Engineer: What surface of the target does the binder cover?

Analyst: An exposed strand of thiamine diphosphokinase from a Marinimicrobia bacterium, along with the loop leading into it and a stretch near the N-terminus. None of these binders has been made or assayed, so structures and binding effects alike are predictions.

Engineer: Here is the target sequence: MTEQAFNLSQPIIIFGNGEAPNHPIALKVLKKASTIISLDGGSDKLISMGYSPDYIVGDMDSLNYDQIKYKTQVILMKDQSKNDLEKAMDWLVCNKINKLELVGCSAARDDHHFANLFIMEKFSNFINMKMVTNWSVFYCLDGLKTFKSVPGQTVSIITKNNDVKITTEGLKYSLKNESFNSPSQGISNVALASSFSLDVSKPVWVIVNHI

And here is the starting minibinder, of 94 residues: SEELEELLIELARKLLGLDSDDYTFEVEEVDFDDPDAALFRVYGYDSDGNLVGKAILLVPDPNGTEIWMRRADPDGDDDEEIEEDFRQAYRRYR

Modelled complex:
């Protein structure tokens, strides 16, 4: 028996209207996707890169119809208080999706990049996700996680919250159930081996730069 | 209903790329078992009366805040397959 309503086979990506991926790591994420969800304004870039979206989510403001395949589904949502990424996240939660990657959702416009990080944080308790940019991978972490790394890789831990307890393993500048005294204290830490671990008592941003 | 029909035609124009005033449209409501949702076929015709575009649209809620839509082949028979896919998606989404 096949669940065919919305065909949402993993790996699932959202392709946005930010800077098109050009780093090999970001390109690999796009190439490996089984399901590509394009935000309304991102479809032209995606198609020009040789990919076809399975779904387009938005309000239909920016579509180029000539390139879209007959099998592409369009999910129109009229909520004027939400951008297309937030609409796509709502839709995915309704479809019981709990894992996805964001590509093309960063840079280009600083205000959109910044807003998208808040949207990731909003949904982080429902969806295991990461944003893959041309420079780094962004995670919103709460609790314990082990990350793959390369020795010398830059890892930044960012929070404005000075009562978060942070424990690190495998980073040059270690913390043992300690808090930051300033928001810049966690920037540009360094992985020492092929993995590192973080345990945090409240949500923080973890940014792992590409090699 | 006339307001909805105008919206469905507007969306079909965008979806099908048929934005000249020379195109005309017909909306057909397809039977749907749930009174809170509605399923439509929209047909686009050129100035000679030839069928040049077809779209399938589902309005899954009575407020019309969300619309699912897909192009269908104007010369083909894929509209029933698309409609069944939408019926199945609606049953699970609800």
């Amino acid at each position: 028996m096949t669940e065919q309503a919305f065909n949402l086979s993993q790996p699932i990506i959202i392709f946005g209207n930010g800077e098109a991926p050009n780093h090999p790591i970001a390109l690999k994420v796009l190439k490996k996707a089984s399901t590509i969800i394009s935000l309304d304004g991102g479809s032209d870039k995606l198609i020009s890169m040789g990919y076809s979206p399975d779904y387009i989510v938005g309000d239909m403001d920016s579509l180029n119809y000539d390139q879209i395949k007959y099998k592409t589904q369009v999910i129109l949502m009229k909520d004027q208080s939400k951008n297309d990424l937030e609409k796509a996240m709502d839709w995915l939660v309704c479809n019981k999706i709990n894992k996805l990657e964001l590509v093309g959702c960063s840079a280009a416009r600083d205000d959109h990049h910044f807003a998208n990080l808040f949207i990731m944080e909003k949904f982080s308790n429902f969806i295991n996700m990461k944003m893959v940019t041309n420079w780094s991978v962004f995670y919103c972490l709460d609790g314990l996680k082990t990350f793959k790394s390369v020795p010398g890789q830059t890892v930044s831990i960012i929070t404005k919250n000075n009562d978060v307890k942070i424990t690190t393993e495998g980073l040059k500048y270690s913390l043992k159930n300690e808090s930051f005294n300033s928001p810049s204290q966690g920037i540009s830490n360094v992985a020492l081996a092929s993995s590192f671990s973080l345990d945090v008592s409240k949500p923080v941003w973890v940014i792992v730069n590409h090699i | 209903s006339e307001e909805l029909e105008e919206l469905l035609i507007e969306l079909a124009r965008k979806l099908l790329g048929l934005d000249s005033d020379d195109y005309t449209f017909e909306v057909e409501e397809v039977d749907f078992d749930d009174p809170d949702a509605a399923l439509f076929r929209v047909y686009g015709y050129d100035s000679d009366g030839n069928l040049v575009g077809k779209a399938i649209l589902l309005v899954p809620d009575p407020n019309g805040t969300e619309i699912w839509m897909r192009r269908a082949d104007p010369d083909g028979d894929d509209d029933e397959e698309i409609e069944e896919d939408f019926r199945q998606a609606y049953r699970r989404y609800r």

How do they fit together?

Analyst: The binder's fourth strand and the loop before it pair with the backbone of target Val74, Leu76 and Lys78, while its two helices add side-chain contacts. Each mutant is compared with the parent sequence, meaning the best design so far.

Engineer: Binder Arg92, in the second helix, rests against target Glu3 and Ala5. What does Arg92Lys do?

Analyst: It scores level with the parent sequence, so arginine stays. Lysine keeps those contacts and adds packing and a backbone hydrogen bond with target Gln4. Either long, positive side chain seems to serve.

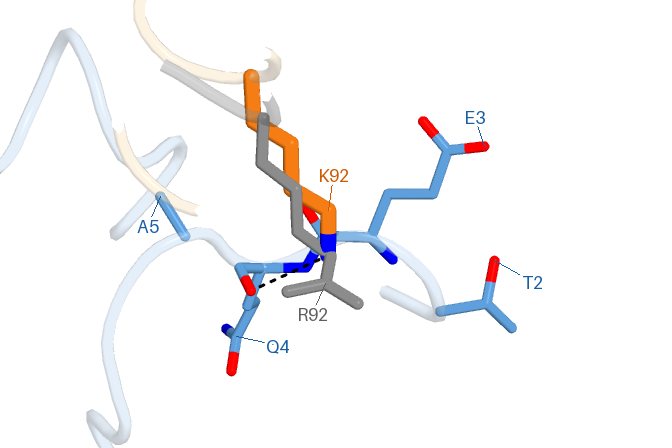
Arg92Lys beside target Thr2, Glu3, Gln4 and Ala5, with the old side chain gray, the new one orange and target residues blue. In every panel, a dashed line is a polar contact in that particular model; a bond that most other predictions lack is treated as absent in the text.

Engineer: In the first helix, binder Lys14 lies against target Tyr65. How does Lys14Glu fare?

Analyst: It is expected to reduce affinity and is dropped. Glutamate only grazes target Met60 and Tyr65. Lysine's longer hydrocarbon stem and positive charge probably suit the aromatic ring better.

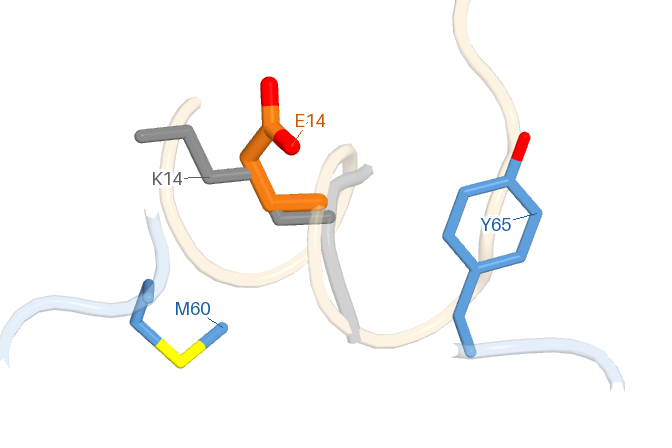
Lys14Glu with target Met60 and Tyr65.

Engineer: What about Gln88Ala, where the binder's second helix just brushes target Gln4 and Ala5?

Analyst: The prediction hardly moves, and glutamine remains. Alanine makes the same faint contacts, which suggests that the amide contributes little.

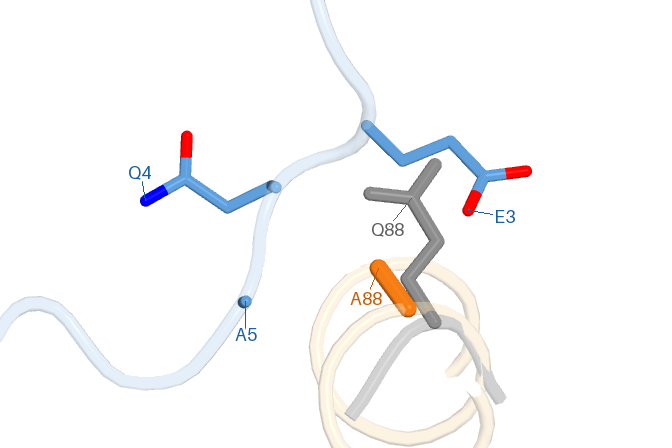
Gln88Ala near target Glu3, Gln4 and Ala5.

Engineer: Binder Leu15, in the first helix, lightly touches target Met60, Tyr65 and Val74. What happens with Leu15Tyr?

Analyst: That mutant comes out behind in the prediction and is set aside. Tyrosine packs against all of them and hydrogen-bonds to the backbone of target Thr72, so the contacts don't explain the loss. Accommodating a bulky, partly polar ring may carry a cost.

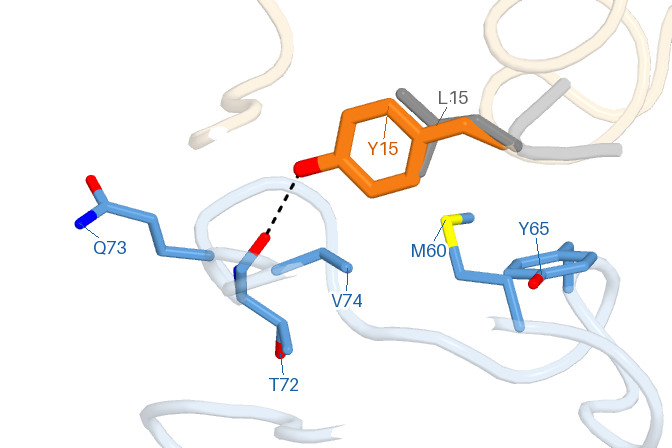
Leu15Tyr among target Met60, Tyr65, Thr72, Gln73 and Val74.

Engineer: In the fourth strand, binder Ile67 pairs its backbone with target Leu76. And Ile67Gln?

Analyst: The calculation disfavors it, so isoleucine is kept. The pairing survives, and binder Tyr93 gains contact with target Trp91. A branched hydrophobic residue may simply support this strand better than a flexible polar one.

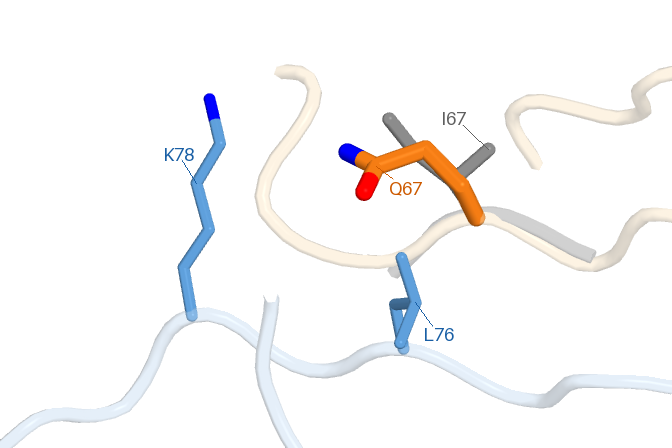
Ile67Gln alongside target Leu76 and Lys78.

Engineer: Back at binder Gln88, with its glancing contact to target Gln4 and Ala5, what does Gln88Leu give?

Analyst: A computed tie, leaving the parent sequence as it is. Leucine merely skims target Ala5. With alanine also neutral, this position looks peripheral.

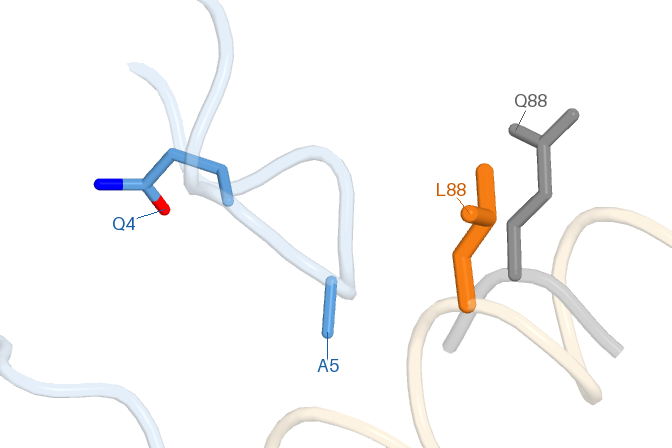
Gln88Leu next to target Gln4 and Ala5.

Engineer: Binder Arg70, in the fourth strand, hydrogen-bonds to the backbone of target Tyr70 and leans on target Lys71. How does Arg70Tyr compare?

Analyst: It scores far below the parent sequence and is discarded. No reliable bound arrangement emerges, so its contacts can't be described. A rigid ring presumably can't replace arginine's long reach and positive, hydrogen-donating tip.

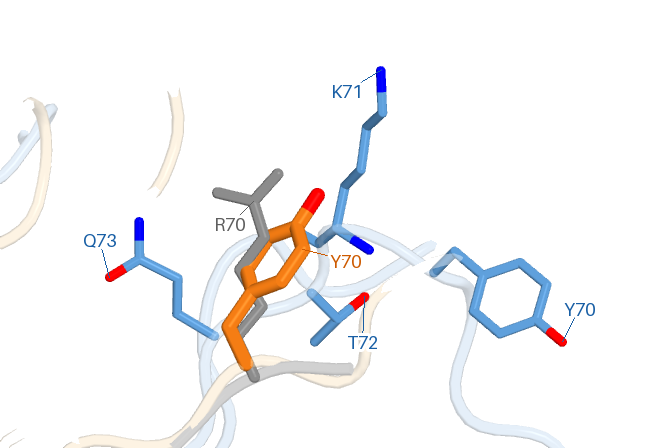
Arg70Tyr with target Tyr70, Lys71, Thr72 and Gln73.

Engineer: Binder Gly76 sits in a loop and has no lasting contact with the target. What comes of Gly76Glu?

Analyst: This mutation is expected to enhance affinity, and it enters the parent sequence. Glutamate has no consistent partner either, so contacts offer no explanation. It might restrict a flexible loop or improve the charge balance.

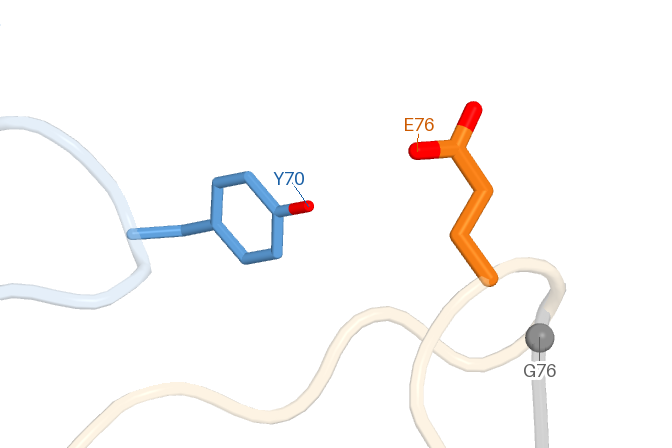
Gly76Glu shown with target Tyr70.

Engineer: In that new parent sequence, binder Arg70 lies against target Lys71 and Gln73. What about Arg70Glu?

Analyst: It is strongly disfavored by the calculation, and arginine stays. Glutamate touches and hydrogen-bonds to target Gln73 but loses Lys71. Taken with the tyrosine result, this suggests a need for arginine's length, charge or ability to donate hydrogen bonds.

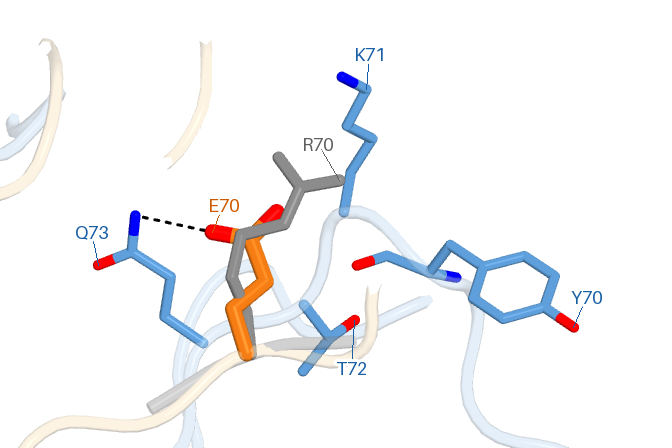
Arg70Glu beside target Tyr70, Lys71, Thr72 and Gln73.

Engineer: Binder Met69, on the same strand, nestles among target Met60, Val74 and Leu76 and pairs with the Val74 backbone. How does Met69Phe do?

Analyst: It scores below the parent sequence and isn't kept. Phenylalanine retains only the packing and pairing with Val74. Binder Lys14, Arg70 and Arg71 also lose contacts with target Met60, Lys71 and Tyr65, respectively. Flexible methionine probably fits this hydrophobic patch in a way that a flat ring can't.

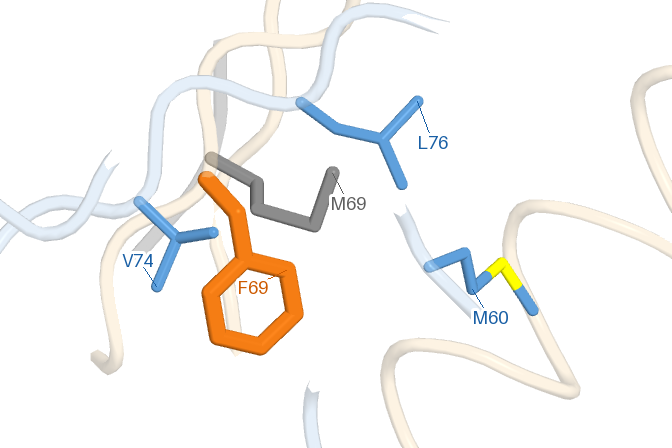
Met69Phe with target Met60, Val74 and Leu76.

Engineer: And Leu16Arg, where the binder's first helix scarcely reaches target Asp66?

Analyst: The mutant falls behind in the prediction, so leucine remains. Arginine packs against and hydrogen-bonds to target Tyr70, and binder Lys14 gains contact with target Tyr65. However, binder Arg71 loses its bond to the Tyr65 backbone, perhaps because the arginines compete for the same loop.

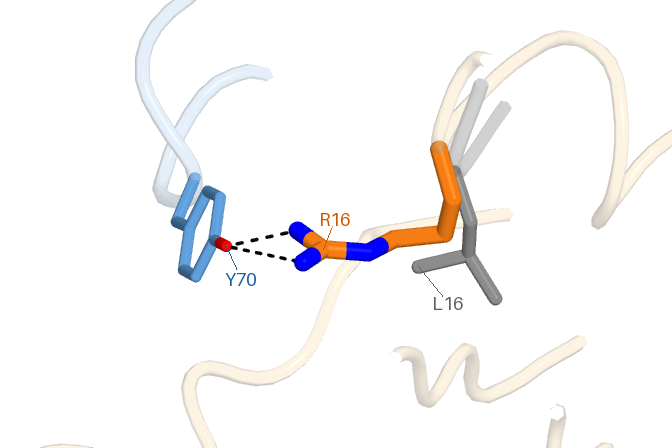
Leu16Arg near target Tyr70.

Engineer: Binder Ala89, in the second helix, touches target Phe6. What is the effect of Ala89Gln?

Analyst: It comes out ahead in the prediction and is carried forward with Gly76Glu. Glutamine lies against target Ala5 and Phe6 and hydrogen-bonds to target Gln73. Bridging the N-terminal stretch and the strand seems to outweigh the packing lost by binder Ile67 with target Leu76 and binder Arg70 with target Lys71.

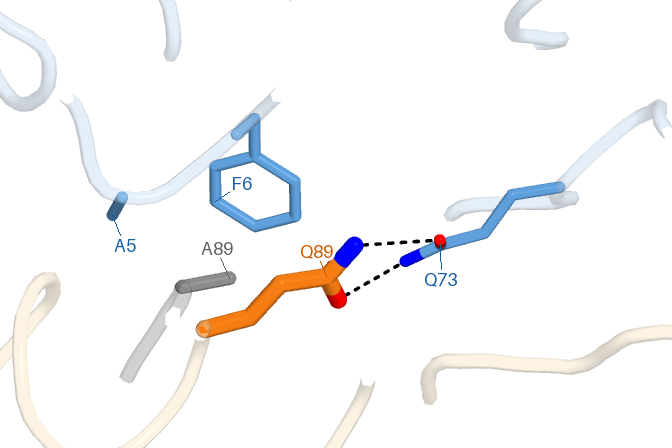
Ala89Gln among target Ala5, Phe6 and Gln73.

Engineer: In a binder loop, Gly64 makes a backbone hydrogen bond to target Lys78. What does Gly64Asp do?

Analyst: It is expected to reduce affinity, and glycine is retained. Despite the opposite charges, aspartate only grazes Lys78, and the hydrogen bond disappears. Aspartate may favor a less suitable loop shape.

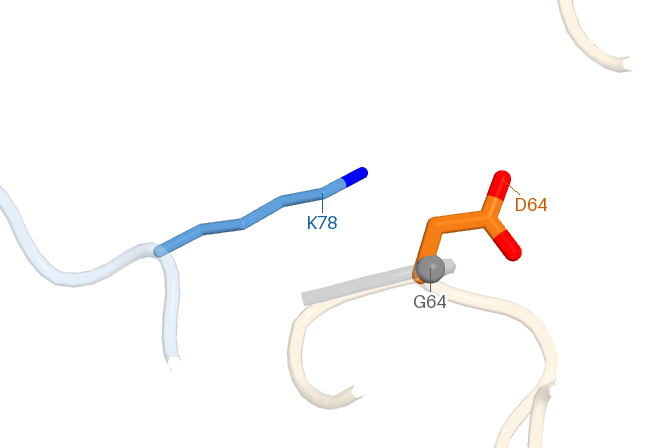
Gly64Asp next to target Lys78.

Engineer: Binder Leu15 still sits loosely by target Met60, Tyr65 and Val74. How about Leu15Val?

Analyst: The calculation has no real preference, so leucine stays. Valine packs against target Val74, binder Lys14 forms a salt bridge with target Asp61, and binder Thr65 and Ile67 settle against target Lys78 and Leu76. Meanwhile, binder Met69 loses its hydrophobic packing, so gains and losses plausibly cancel.

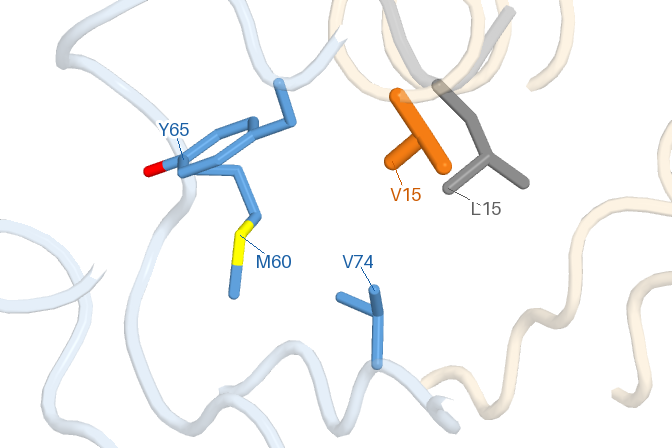
Leu15Val with target Met60, Tyr65 and Val74.

Engineer: Binder Gln89 now spans target Ala5, Phe6 and Gln73. What happens with Gln89Leu?

Analyst: It scores about the same and isn't adopted. The binder shifts, and leucine meets target Trp91. Binder Leu15, Ile67 and Arg70 gain packing, while binder Thr65, Glu66 and Trp68 lose links to target Lys78, Ile75 and Phe6, respectively. This looks like a different but comparable fit.

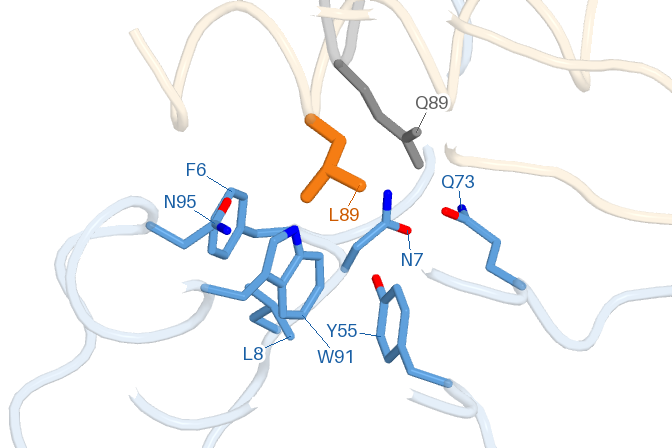
Gln89Leu with target residues including Phe6, Gln73, Trp91 and Asn95.

Engineer: In the fourth strand, binder Arg71 hydrogen-bonds to the backbone of target Ile68 and rests on target Tyr70. And Arg71Lys?

Analyst: The calculation favors it, and it joins the parent sequence. Lysine bonds to the backbones of target Asp66 and Ile68 and packs against Ile68 and Tyr70. Binder Arg92 also gains a bond to the backbone of target Glu3. Lysine's compact tip probably fits better among the loop's carbonyls.

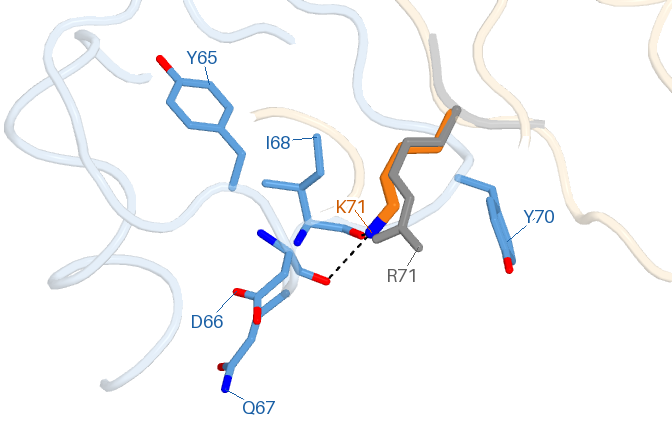
Arg71Lys beside target Tyr65, Asp66, Gln67, Ile68 and Tyr70.

Engineer: Binder Gly64 now only brushes target Lys78. What does Gly64Gln give?

Analyst: Predicted affinity is essentially unchanged, and glycine remains. Glutamine's contact with Lys78 is just as faint. The loop apparently doesn't require glycine, so the earlier loss may reflect aspartate itself or the hydrogen bond in that parent sequence.

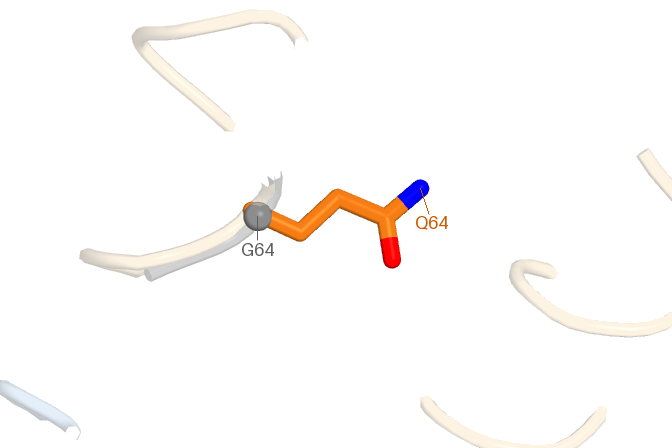
Gly64Gln, with no target residue close enough to be drawn.

Engineer: Binder Lys71 engages target Asp66, Ile68 and Tyr70. How does Lys71Val compare?

Analyst: It scores below the parent sequence, so lysine is kept. Valine holds on to Tyr70 alone, and its side chain can't donate hydrogen bonds, which likely explains the drop. Binder Leu15 and Ile67 gain packing, but binder Gln89 and Arg92 lose their hydrogen bonds, and binder Glu66 leaves target Met77.

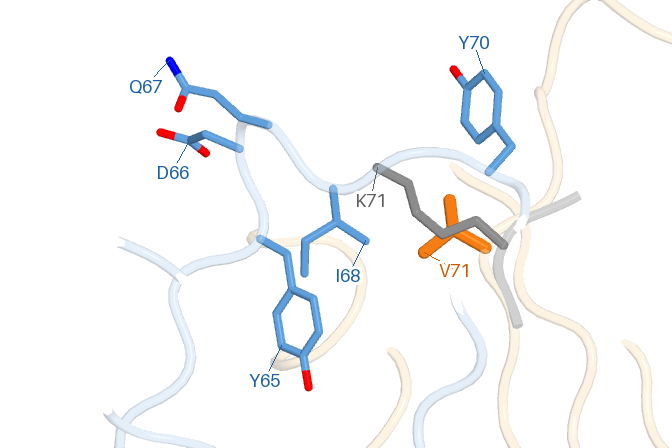
Lys71Val with target Tyr65, Asp66, Gln67, Ile68 and Tyr70.

Engineer: Which design is best overall?

Analyst: The one carrying Gly76Glu, Ala89Gln and Arg71Lys. It scores far above the starting design, and its interface is predicted with confidence. Its sequence is: SEELEELLIELARKLLGLDSDDYTFEVEEVDFDDPDAALFRVYGYDSDGNLVGKAILLVPDPNGTEIWMRKADPDEDDDEEIEEDFRQQYRRYR

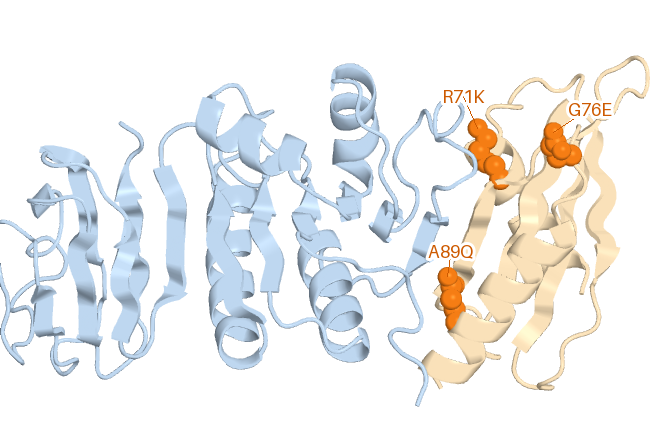
The final complex, with the target pale blue, the binder pale orange and side chains that differ from the start as orange spheres.

Engineer: So what does this target want from a binder?

Analyst: The predictions favor a strand paired with the target's backbone from Val74 to Lys78. On that binder strand, they prefer hydrophobic isoleucine at 67, flexible methionine at 69 for the patch of target Met60, Val74 and Leu76, arginine at 70, and lysine at 71 to reach the target loop's carbonyls. Binder Leu11, Trp68 and Phe86 also line the modelled interface, though no mutant probes them.

Around that core, the calculation favors lysine over glutamate at binder position 14, a modest aliphatic residue at 15, glutamate at 76, and glutamine or leucine at 89. Binder position 88 is tolerant, and 92 accepts arginine or lysine.

Above all, the predictions argue against tyrosine or glutamate at binder position 70. They also disfavor aromatic rings at 15 and 69, arginine at 16, aspartate at 64, glutamine at 67 and valine at 71. Extra contacts alone don't ensure higher predicted affinity, so each side chain should be judged together with its effect on the rest of the interface.